A methionine sits midway along the strand that this target offers to its binder, an oily side chain in a stretch rich in lysine. The target is an arylamine N-acetyltransferase family protein from Staphylococcus, shown here as a sequence that may be one domain of it. The binder is a minibinder of 94 residues. Every structure and every outcome described below is computed, and none has been measured in a laboratory.

Target sequence: MDKFVNEQRGGLCYENNLVTNAYLKDRGFDTKLLSGYVKPPNKDWKEMDTHLTTLVTIDGKDYIADTGFGHFPSQPIPLDGTYVYDEDDIYRIIPAEDQDNAYYVQTIKNDGESTEWTDLLFFENVDRELGYFDARYDFTINHPKYAFKKMLMINKKTPEGHNTMSLNNVTVTTKDGKEKIPVTADNYRELLKAYFGLDVRIPKLENQKQEQ

Starting binder sequence: SREERRRRREMRRELKRIARHLYEEGAISRREFRSVMRAIDREVERVEPSDDVYSDVLVDAASDLDWGKIMGALQDFSEENGGEYVFPLIYIPN

Predicted structure:
């Protein structure tokens, strides 16, 4: 379990968890795709049901295995409230009081002093088909409120530094400097694969780049 | 030109708002904040101002920052501003 979750390949938060789900299912695990939203620190954010996560059932017990959320432990978290310890943090899952079949992933510092849990993720235990997420992703990207207008930023850490895709460039950054590779409608998918390990389509890049 | 100077001022202002948000959320130190603010001033002058170069300028200005630390604050900023900025935003921690 922990090995498979930790063998993530990088990608969109959505894509990372989709790859993890497919990998586990291909290995014979009982999995579901669940939806929810990320609650950033110090903010309440409730409107987007766009975070894809994976439920794994092992011997009748349910766990969340999430590889697309950077502040998540390296091992699955059980839905029964059992604590998971990961470095300086403790994680748990509790039911939402005001909504059936819904849960919060929470964290707290493992410092002997902290008393208040922080919500990281809200999710519903509803088995979603992939088309649900495609529609939500398309809605978010293309909705005037949520679609990016000026920014695209994809970042992957590398042994030498990091790779970053912006609207016009992939930038390979090392201690020795930066190398830039122009992004076009014709090459962006190859660049996503080569520098980020992603196989995704970004329709806005196809439309905007054709006009350039 | 007059319009080019106006667009450049707007870009500088918006990118500095992002840097200030990172500092106020604790994602970068005061030293890093000062460095990024200077880098924004420098990098904005290196481009022809338009809406499609904002992410390129930010990448160059923030190239020395720890992207693992700032990604959450960047997503938060994007959502607080109506998704105007970053989506998709991905950090790959390896």
């Amino acid at each position: 379990m922990d090995k498979f979750v930790n063998e993530q390949r990088g990608g969109l938060c959505y894509e990372n968890n989709l790859v993890t789900n497919a990998y586990l299912k291909d290995r014979g695990f009982d999995t579901k795709l669940l939806s929810g939203y990320v609650k950033p620190p110090n903010k309440d954010w409730k409107e987007m049901d766009t975070h894809l996560t994976t439920l794994v059932t092992i011997d009748g017990k349910d766990y969340i295995a999430d590889t697309g959320f950077g502040h998540f432990p390296s091992q699955p978290i059980p839905l029964d409230g059992t604590y998971v310890y990961d470095e300086d943090d403790i994680y748990r899952i509790i039911p939402a009081e005001d909504q059936d079949n819904a849960y919060y992933v929470q964290t707290i510092k493992n410092d002997g002093e902290s008393t208040e849990w922080t919500d990281l993720l809200f999710f519903e235990n509803v088995d979603r088909e992939l088309g649900y997420f495609d529609a939500r992703y398309d809605f978010t990207i293309n909705h005037p409120k949520y679609a990016f207008k000026k920014m695209l930023m994809i970042n992957k850490k590398t042994p030498e530094g990091h790779n970053t895709m912006s609207l016009n460039n992939v930038t390979v950054t090392t201690k020795d400097g930066k190398e830039k590779i122009p992004v076009t409608a014709d090459n962006y998918r190859e660049l996503l694969k080569a520098y980020f390990g992603l196989d995704v389509r970004i329709p806005k890049l196809e439309n905007q780049k054709q006009e350039q | 030109s007059r319009e080019e100077r106006r667009r450049r001022r707007e870009m500088r202002r918006e990118l500095k708002r992002i840097a200030r948000h990172l500092y106020e959320e604790g994602a970068i130190s005061r030293r890093e904040f000062r460095s990024v603010m200077r880098a924004i001033d420098r990098e904005v002058e290196r481009v022809e101002p338009s809406d499609d170069v904002y992410s390129d300028v930010l990448v160059d200005a923030a190239s020395d920052l720890d992207w693992g630390k700032i990604m959450g604050a960047l997503q938060d900023f994007s959502e607080e501003n109506g998704g105007e900025y970053v989506f998709p935003l991905i950090y790959i921690p390896n």

The methionine is Met153. Around it on the target run Lys149, Lys150, Met151, Leu152, Ile154, Asn155, Lys156 and Lys157, so the site mixes greasy patches with positive charge. In the starting model, the binder's one strand lies alongside this target strand: Ile90 and Ile92 form backbone hydrogen bonds with Met153, Asn155 and Lys157. Its third helix supplies Tyr54, Leu58 and Val59, which cover the target's methionines, and Asp60, which forms salt bridges with Lys178 and Lys180. Its fourth helix adds Trp67 and Met71. Each mutant below is compared with the running best, which at first is this starting design.

The first mutant carries L15I, in the first helix, and W67D, in the fourth. Leu15 only grazes the target's Met151, while Trp67 lies against Met153, Asn155 and His162. With L15I and W67D, the binder is predicted to hold the target much less firmly, and the running best stays. The model finds no placement it can trust, so there are no new contacts to read. A likely reason is that a small, charged aspartate cannot replace the broad aromatic surface of tryptophan over Met153, though the two mutations are not separated.

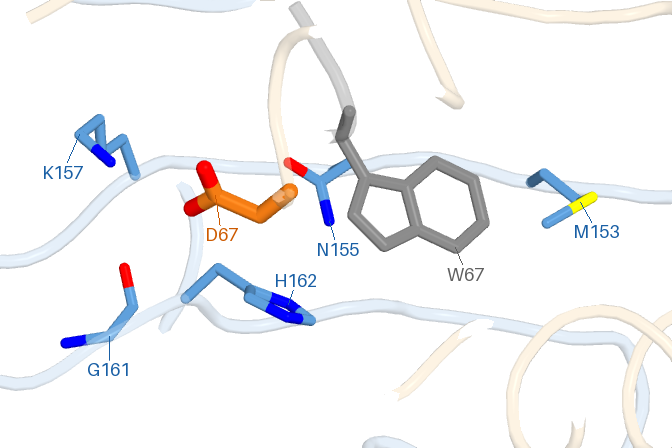
W67D laid onto the earlier design's pose, near the target's Met153, Asn155 and His162, with the old side chain gray, the new one orange and the target's residues blue. Here and below, any dashes link polar atoms that lie close in one sampled model; the discussion ignores those that don't recur across predictions.

Next comes S63A, in the loop before the fourth helix. The backbone of Ser63 hydrogen-bonds to the target's His162, and its side chain hydrogen-bonds to Lys178. The binder is altered by S63A, and its modelled grip on the target is thereby loosened. The starting design remains the running best. Ala63 keeps the backbone bond but has no hydroxyl to offer Lys178, which probably contributes to the loss. The pose also shifts, and Asp51 leaves Lys150.

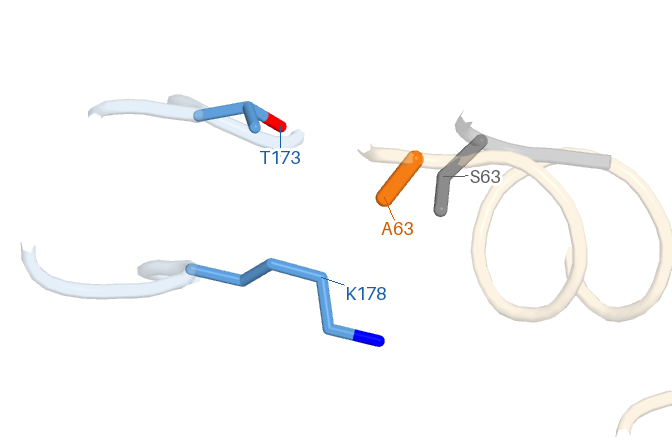
S63A beside the target's Thr173 and Lys178.

The next mutant pairs D51E, in a loop, with V59A, in the third helix. Asp51 rests on the target's Lys150, and Val59 on Met153 and Thr164. The mutant is classed, by prediction, as affinity-neutral, and the running best is unchanged. Glu51 still meets Lys150, as expected when one acid replaces another. Ala59 keeps Met153 but loses Thr164. Elsewhere, Tyr85 gains contact with Lys150, which may help offset the smaller side chain.

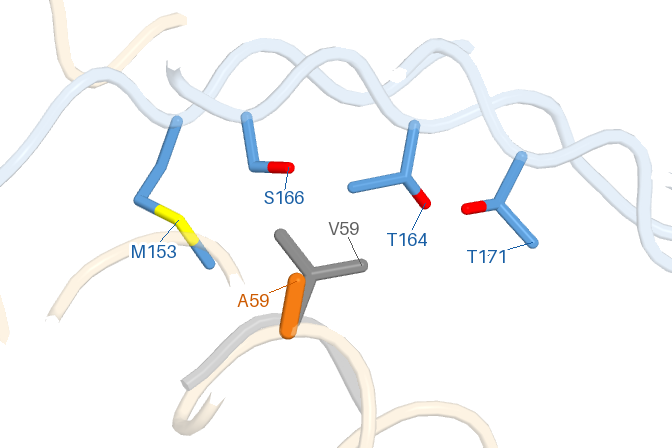
V59A near the target's Met153, Thr164, Ser166 and Thr171.

G83D and P88M are now made together. Gly83, in the loop leading into the binder's strand, has no steady contact. Pro88, within that strand, lies against the target's Leu12, Phe148 and Leu152. For the variant G83D, P88M, predicted affinity is increased relative to the running best, so both mutations are carried forward. Met88 now touches Glu15, Leu152 and Ile202, and its backbone pairs with that of Met151 and Met153. Asp83 lightly meets Tyr146 and Lys149. Proline fits poorly into strand pairing, so its removal is a plausible reason, but the share owed to G83D is unknown.

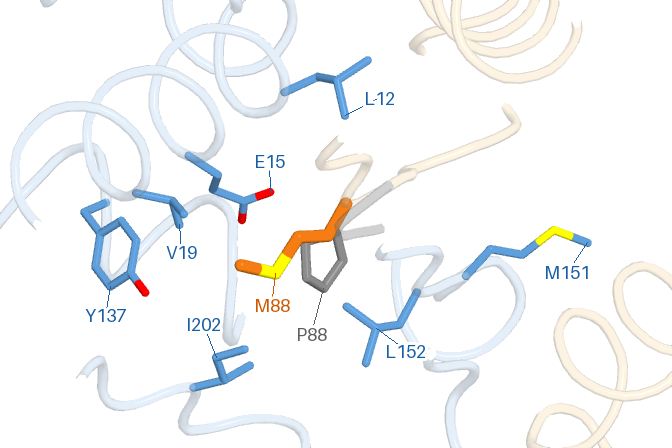
P88M near the target's Leu12, Glu15, Leu152 and Ile202.

The mutation L15V returns to the first helix, where Leu15 now has no steady contact with the target. With L15V, the binder is predicted to hold the target just as firmly, and the running best stays as it was. Val15 makes no steady contact either. One modest aliphatic side chain replaces another away from the main contacts, which probably explains the small effect.

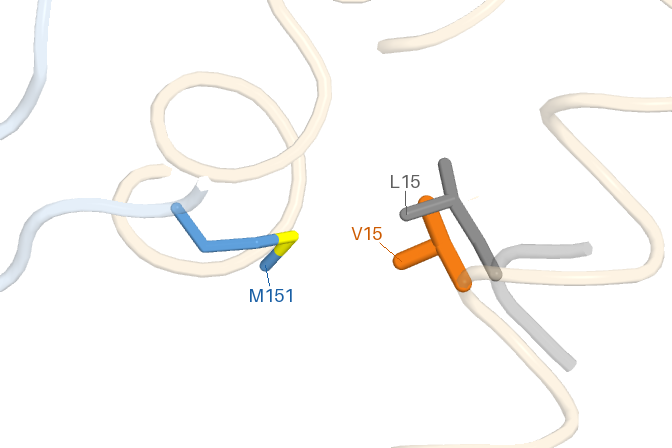
L15V, with the target's Met151 the nearest residue drawn.

V86D falls in the binder's strand. Val86 rests on the target's Tyr146, and its backbone pairs with Lys149 and Met151. The binder is altered by V86D, and its computed grip on the target is thereby tightened. The mutation joins the running best. Asp86 keeps the backbone pairing with Lys149, loses that with Met151, and touches Gly10. The contact count does not obviously favor the change. A fair inference is that a small polar side chain suits this lysine-rich edge better than an oily one.

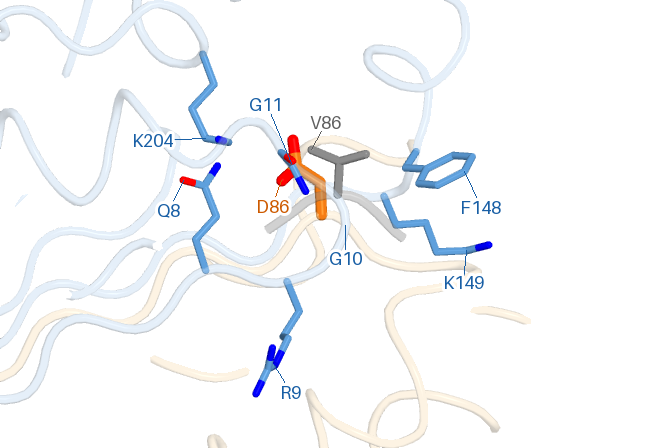
V86D near the target's Gly10, Phe148, Lys149 and Lys204.

In the next mutant, L58W alters the third helix and S78W the fourth. Leu58 covers the target's Met151 and Met153, whereas Ser78 has no steady contact. The mutant is classed, by prediction, as affinity-reducing, and neither mutation is kept. Trp58 touches the same two methionines and Trp78 touches nothing steadily, but the pose shifts and the binder's Met71 loses Met153. Perhaps the bulk of tryptophan disturbs the packing, although the contacts cannot say which of the two is responsible.

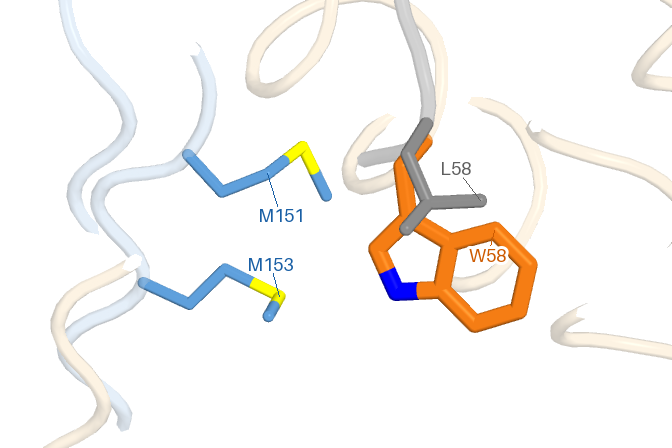
L58W over the target's Met151 and Met153.

E48P and F87M follow. Glu48 lies in a loop with no steady contact, and Phe87, in the strand, rests on the target's Met151. For the variant E48P, F87M, predicted affinity is increased relative to the running best, and both mutations are carried forward. Pro48 still has no steady contact, and Met87 still covers Met151. Ile18 and Tyr54 now reach Met151 too, and Met71 reaches Ile154. A slimmer, more flexible methionine may leave room for these neighbors, but the contribution of E48P cannot be separated.

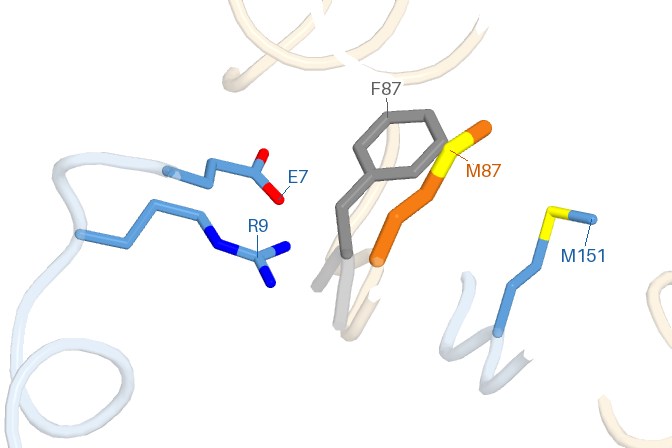
F87M near the target's Glu7, Arg9 and Met151.

D64N changes a loop residue beside Ser63. Asp64 makes only slight contact with the target's His162, Thr173 and Lys178. With D64N, the binder is expected to hold the target just as firmly, and the running best does not change. Asn64 keeps its light touch on His162 and Thr173 but not on Lys178. Since the aspartate formed no salt bridge there, losing its charge probably matters little.

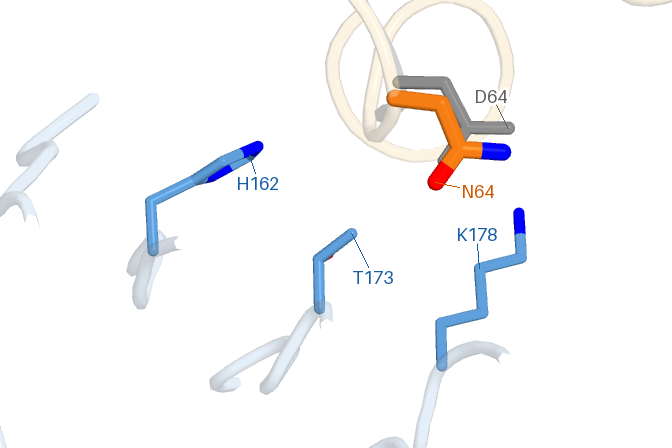
D64N near the target's His162, Thr173 and Lys178.

M71W and Y91K are tried together. Met71, in the fourth helix, packs against the target's Met153 and Ile154, and Tyr91, in the strand, against Asn155 and Lys157. The binder is altered by M71W and Y91K, and its predicted grip on the target is thereby loosened. The running best stands. Trp71 touches Met153 and Asn155, while Lys91 only brushes Asn155, and Ile92 loses its backbone pairing with Lys157. Replacing an aromatic ring with a positive charge near Lys157 is a likely fault, though M71W may share in it.

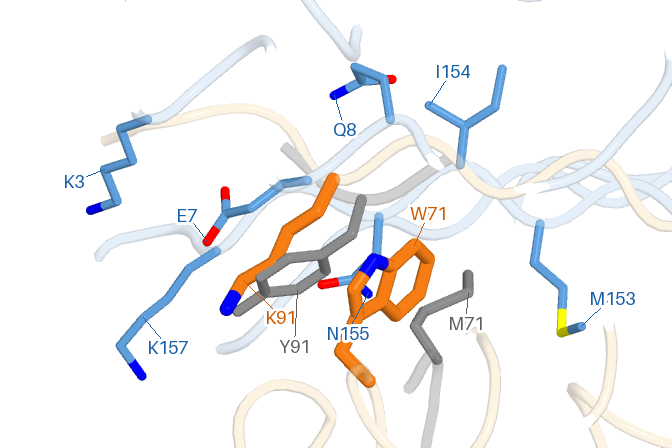
M71W and Y91K near the target's Met153, Ile154, Asn155 and Lys157.

D86S and I92V both fall in the strand. Asp86 in the running best forms a salt bridge with the target's Lys204, lies against Lys150, and pairs through its backbone with Lys149 and Met151. Ile92 covers Lys156 and Leu198 and pairs with Asn155 and Lys157. The mutant is classed, by prediction, as strongly affinity-reducing, and the running best is retained. Ser86 touches Phe148 and its side chain hydrogen-bonds to the backbone of Ala147. Val92 touches Phe4 and Lys156 and keeps only the pairing with Asn155. The lost strand pairing is a plausible cause, but the pair does not show which mutation starts it.

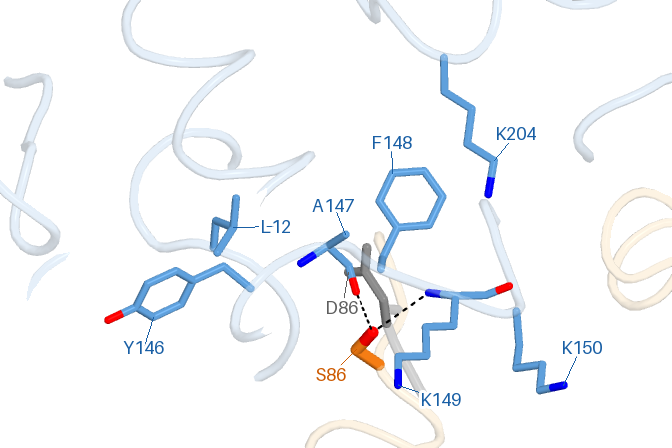
D86S near the target's Ala147, Phe148, Lys149, Lys150 and Lys204.

The next pair is E14I, in the first helix, and P93G, near the end of the chain. Glu14 lightly touches the target's Lys149, and Pro93 lightly touches Lys157. For the variant E14I, P93G, predicted affinity is greatly decreased relative to the running best, and neither mutation is kept. Ile14 now brushes Met151, and Gly93 still brushes Lys157. The pose shifts, and Glu10 loses its salt bridge with Lys149. Removing a negative charge beside lysine may contribute, but these slight contacts do not fully explain so large a drop.

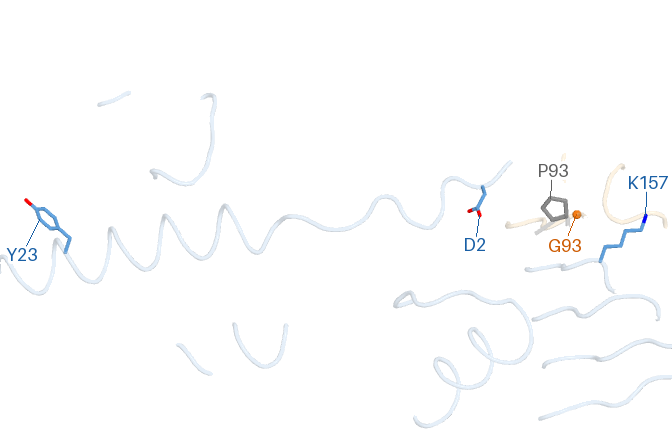
P93G near the target's Asp2, Tyr23 and Lys157.

E14F is then combined with E84R. Glu14 again has its light contact with the target's Lys149, and Glu84, in the loop before the strand, pairs with Lys149 backbone to backbone. With E14F and E84R, the binder is predicted to hold the target less firmly, so the running best remains. Phe14 gains Met151, but Arg84 has no steady contact, and Glu10 and Tyr54 both leave Lys149. Two acids near a lysine are gone and one has become a base, so lost charge attraction is a reasonable inference for the pair.

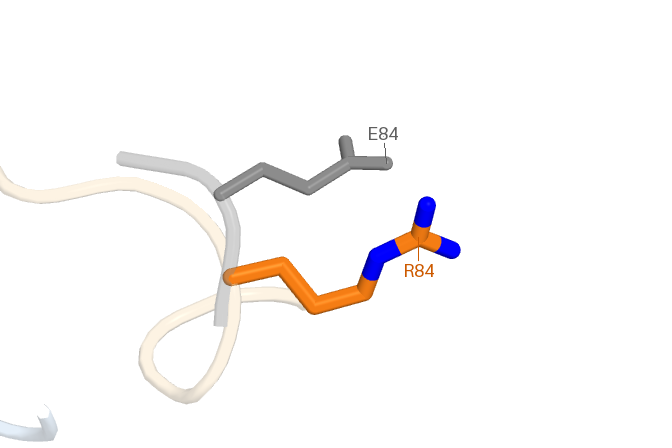
E84R, with no target residue close enough to be drawn.

Y54D alters the start of the third helix, where Tyr54 lies over the target's Lys149 and Met151. The binder is altered by Y54D, and its modelled grip on the target is thereby loosened. The mutation is not kept. Asp54 hydrogen-bonds to Asn168 but gives up both former contacts, while Asp52 and Asp56 lose hydrogen bonds to Asn168. The likely reason is the loss of a large aromatic surface, which one new polar contact does not repay.

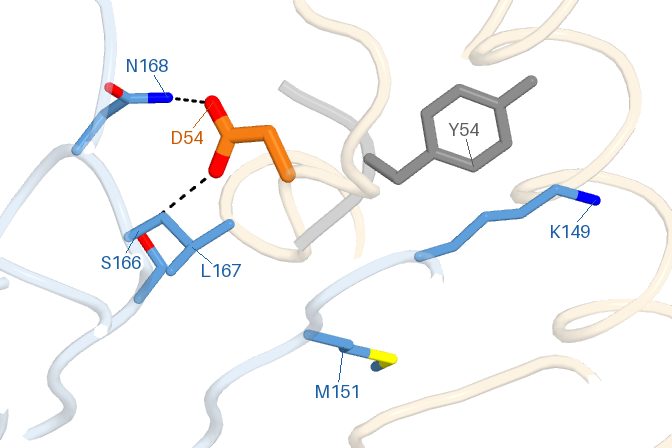
Y54D near the target's Lys149, Met151 and Asn168.

D86W acts alone at position 86, where Asp86 has its salt bridge with the target's Lys204, its contact with Lys150 and its backbone pairing. The mutant is classed, by prediction, as affinity-reducing, and the running best stays. Trp86 keeps the pairing with Lys149 and Met151 and touches Leu12, Glu15, Phe148, Lys150 and Met151. More contact, then, does not mean a better prediction. The bulky, uncharged ring probably suits this polar edge poorly, and Met71 loses Ile154.

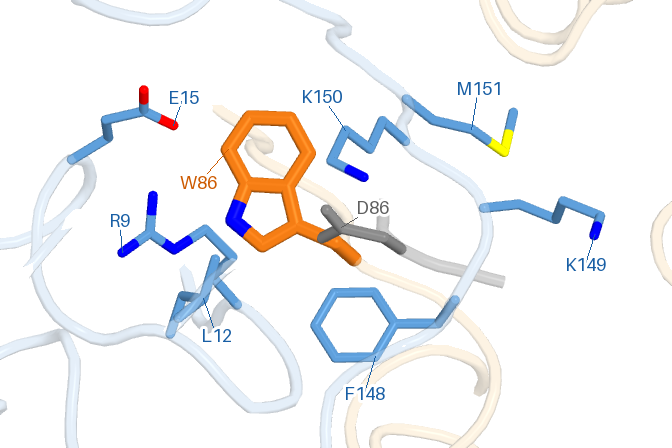
D86W near the target's Leu12, Glu15, Phe148, Lys150 and Met151.

S63A is now joined to D86S. Ser63 has its backbone bond to the target's His162 and its side-chain bond to Lys178, and Asp86 its salt bridge with Lys204. For the variant S63A, D86S, predicted affinity is matched to the running best, which is left unchanged. Ala63 keeps only the bond to His162, and Ser86 pairs with Lys149 and Lys150. Glu14 gains a salt bridge with Lys150 as Glu10 loses its own with Lys149. That exchange of charge contacts may help balance the losses. In this setting, neither Ser63's hydroxyl nor Asp86's charge appears indispensable.

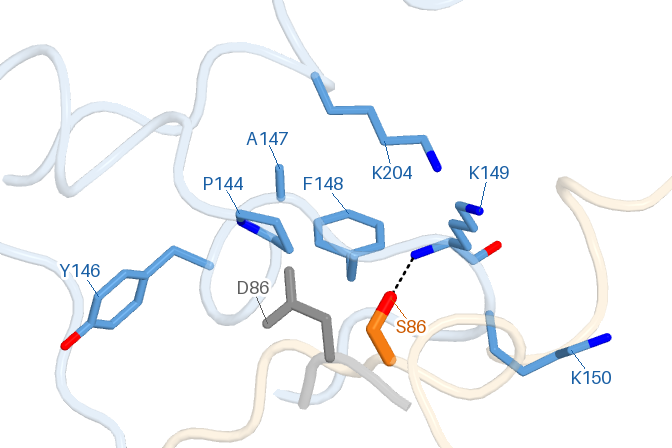
D86S near the target's Phe148, Lys149, Lys150 and Lys204.

E14V tests position 14 by itself, with Glu14 lightly touching the target's Lys149. With E14V, the binder is predicted to hold the target less firmly, and the mutation is set aside. Val14 has no steady contact, and Tyr54 loses Lys149. A valine cannot offer the negative charge that glutamate holds near the lysines, which is the probable reason.

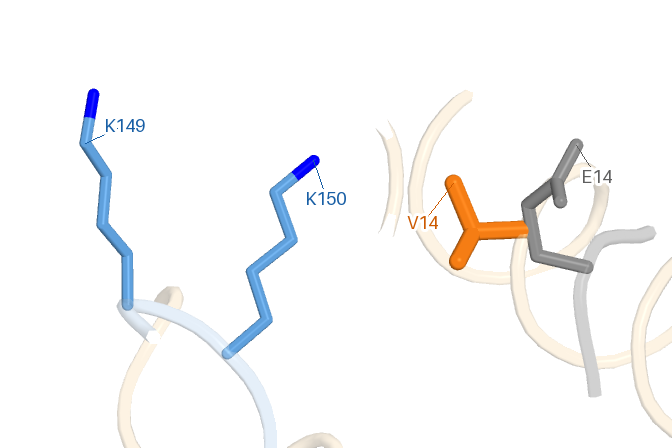
E14V near the target's Lys149 and Lys150.

The overall best is therefore the design carrying G83D, P88M, V86D, E48P and F87M, predicted to bind far better than the starting design.

Final binder sequence: SREERRRRREMRRELKRIARHLYEEGAISRREFRSVMRAIDREVERVPPSDDVYSDVLVDAASDLDWGKIMGALQDFSEENGDEYDMMLIYIPN

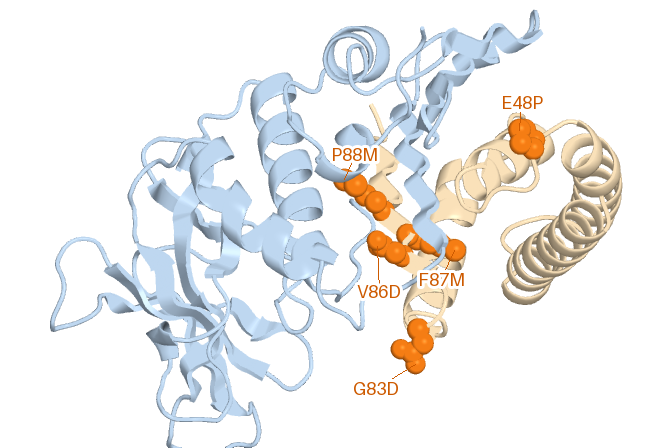
The whole final complex, with the target pale blue, the binder pale orange, and the side chains that differ from the start shown as orange spheres.

What the predictions favor here is, first, a strand that pairs cleanly with the target's Lys149 to Lys157. Binder positions 84 to 92 carry that pairing. Position 88 appears to want a flexible, oily side chain such as methionine rather than proline, and position 87 seems to accept methionine over Met151, though both gains came with a second mutation. Position 86 favors something small and polar: aspartate improves on valine, tryptophan is worse, and serine is tolerated in one pair but not in another. Positions 91 and 92 are best left as tyrosine and isoleucine, on evidence from pairs only.

Second, the target's methionines want broad, oily or aromatic cover. Tyr54 is the clearest case, because its replacement by aspartate was tested alone. Trp67, Leu58 and Met71 look similar, with less certainty. Third, the lysines favor acids nearby. Glutamate at position 14 is supported by a mutation made alone, and at position 84 by a pair.

Positions 15, 59 and 64 tolerate modest changes, while the value of Ser63 depends on its setting. The things to avoid are added positive charge beside the target's lysines, loss of aromatic surface over its methionines, and bulk added merely to gain contacts.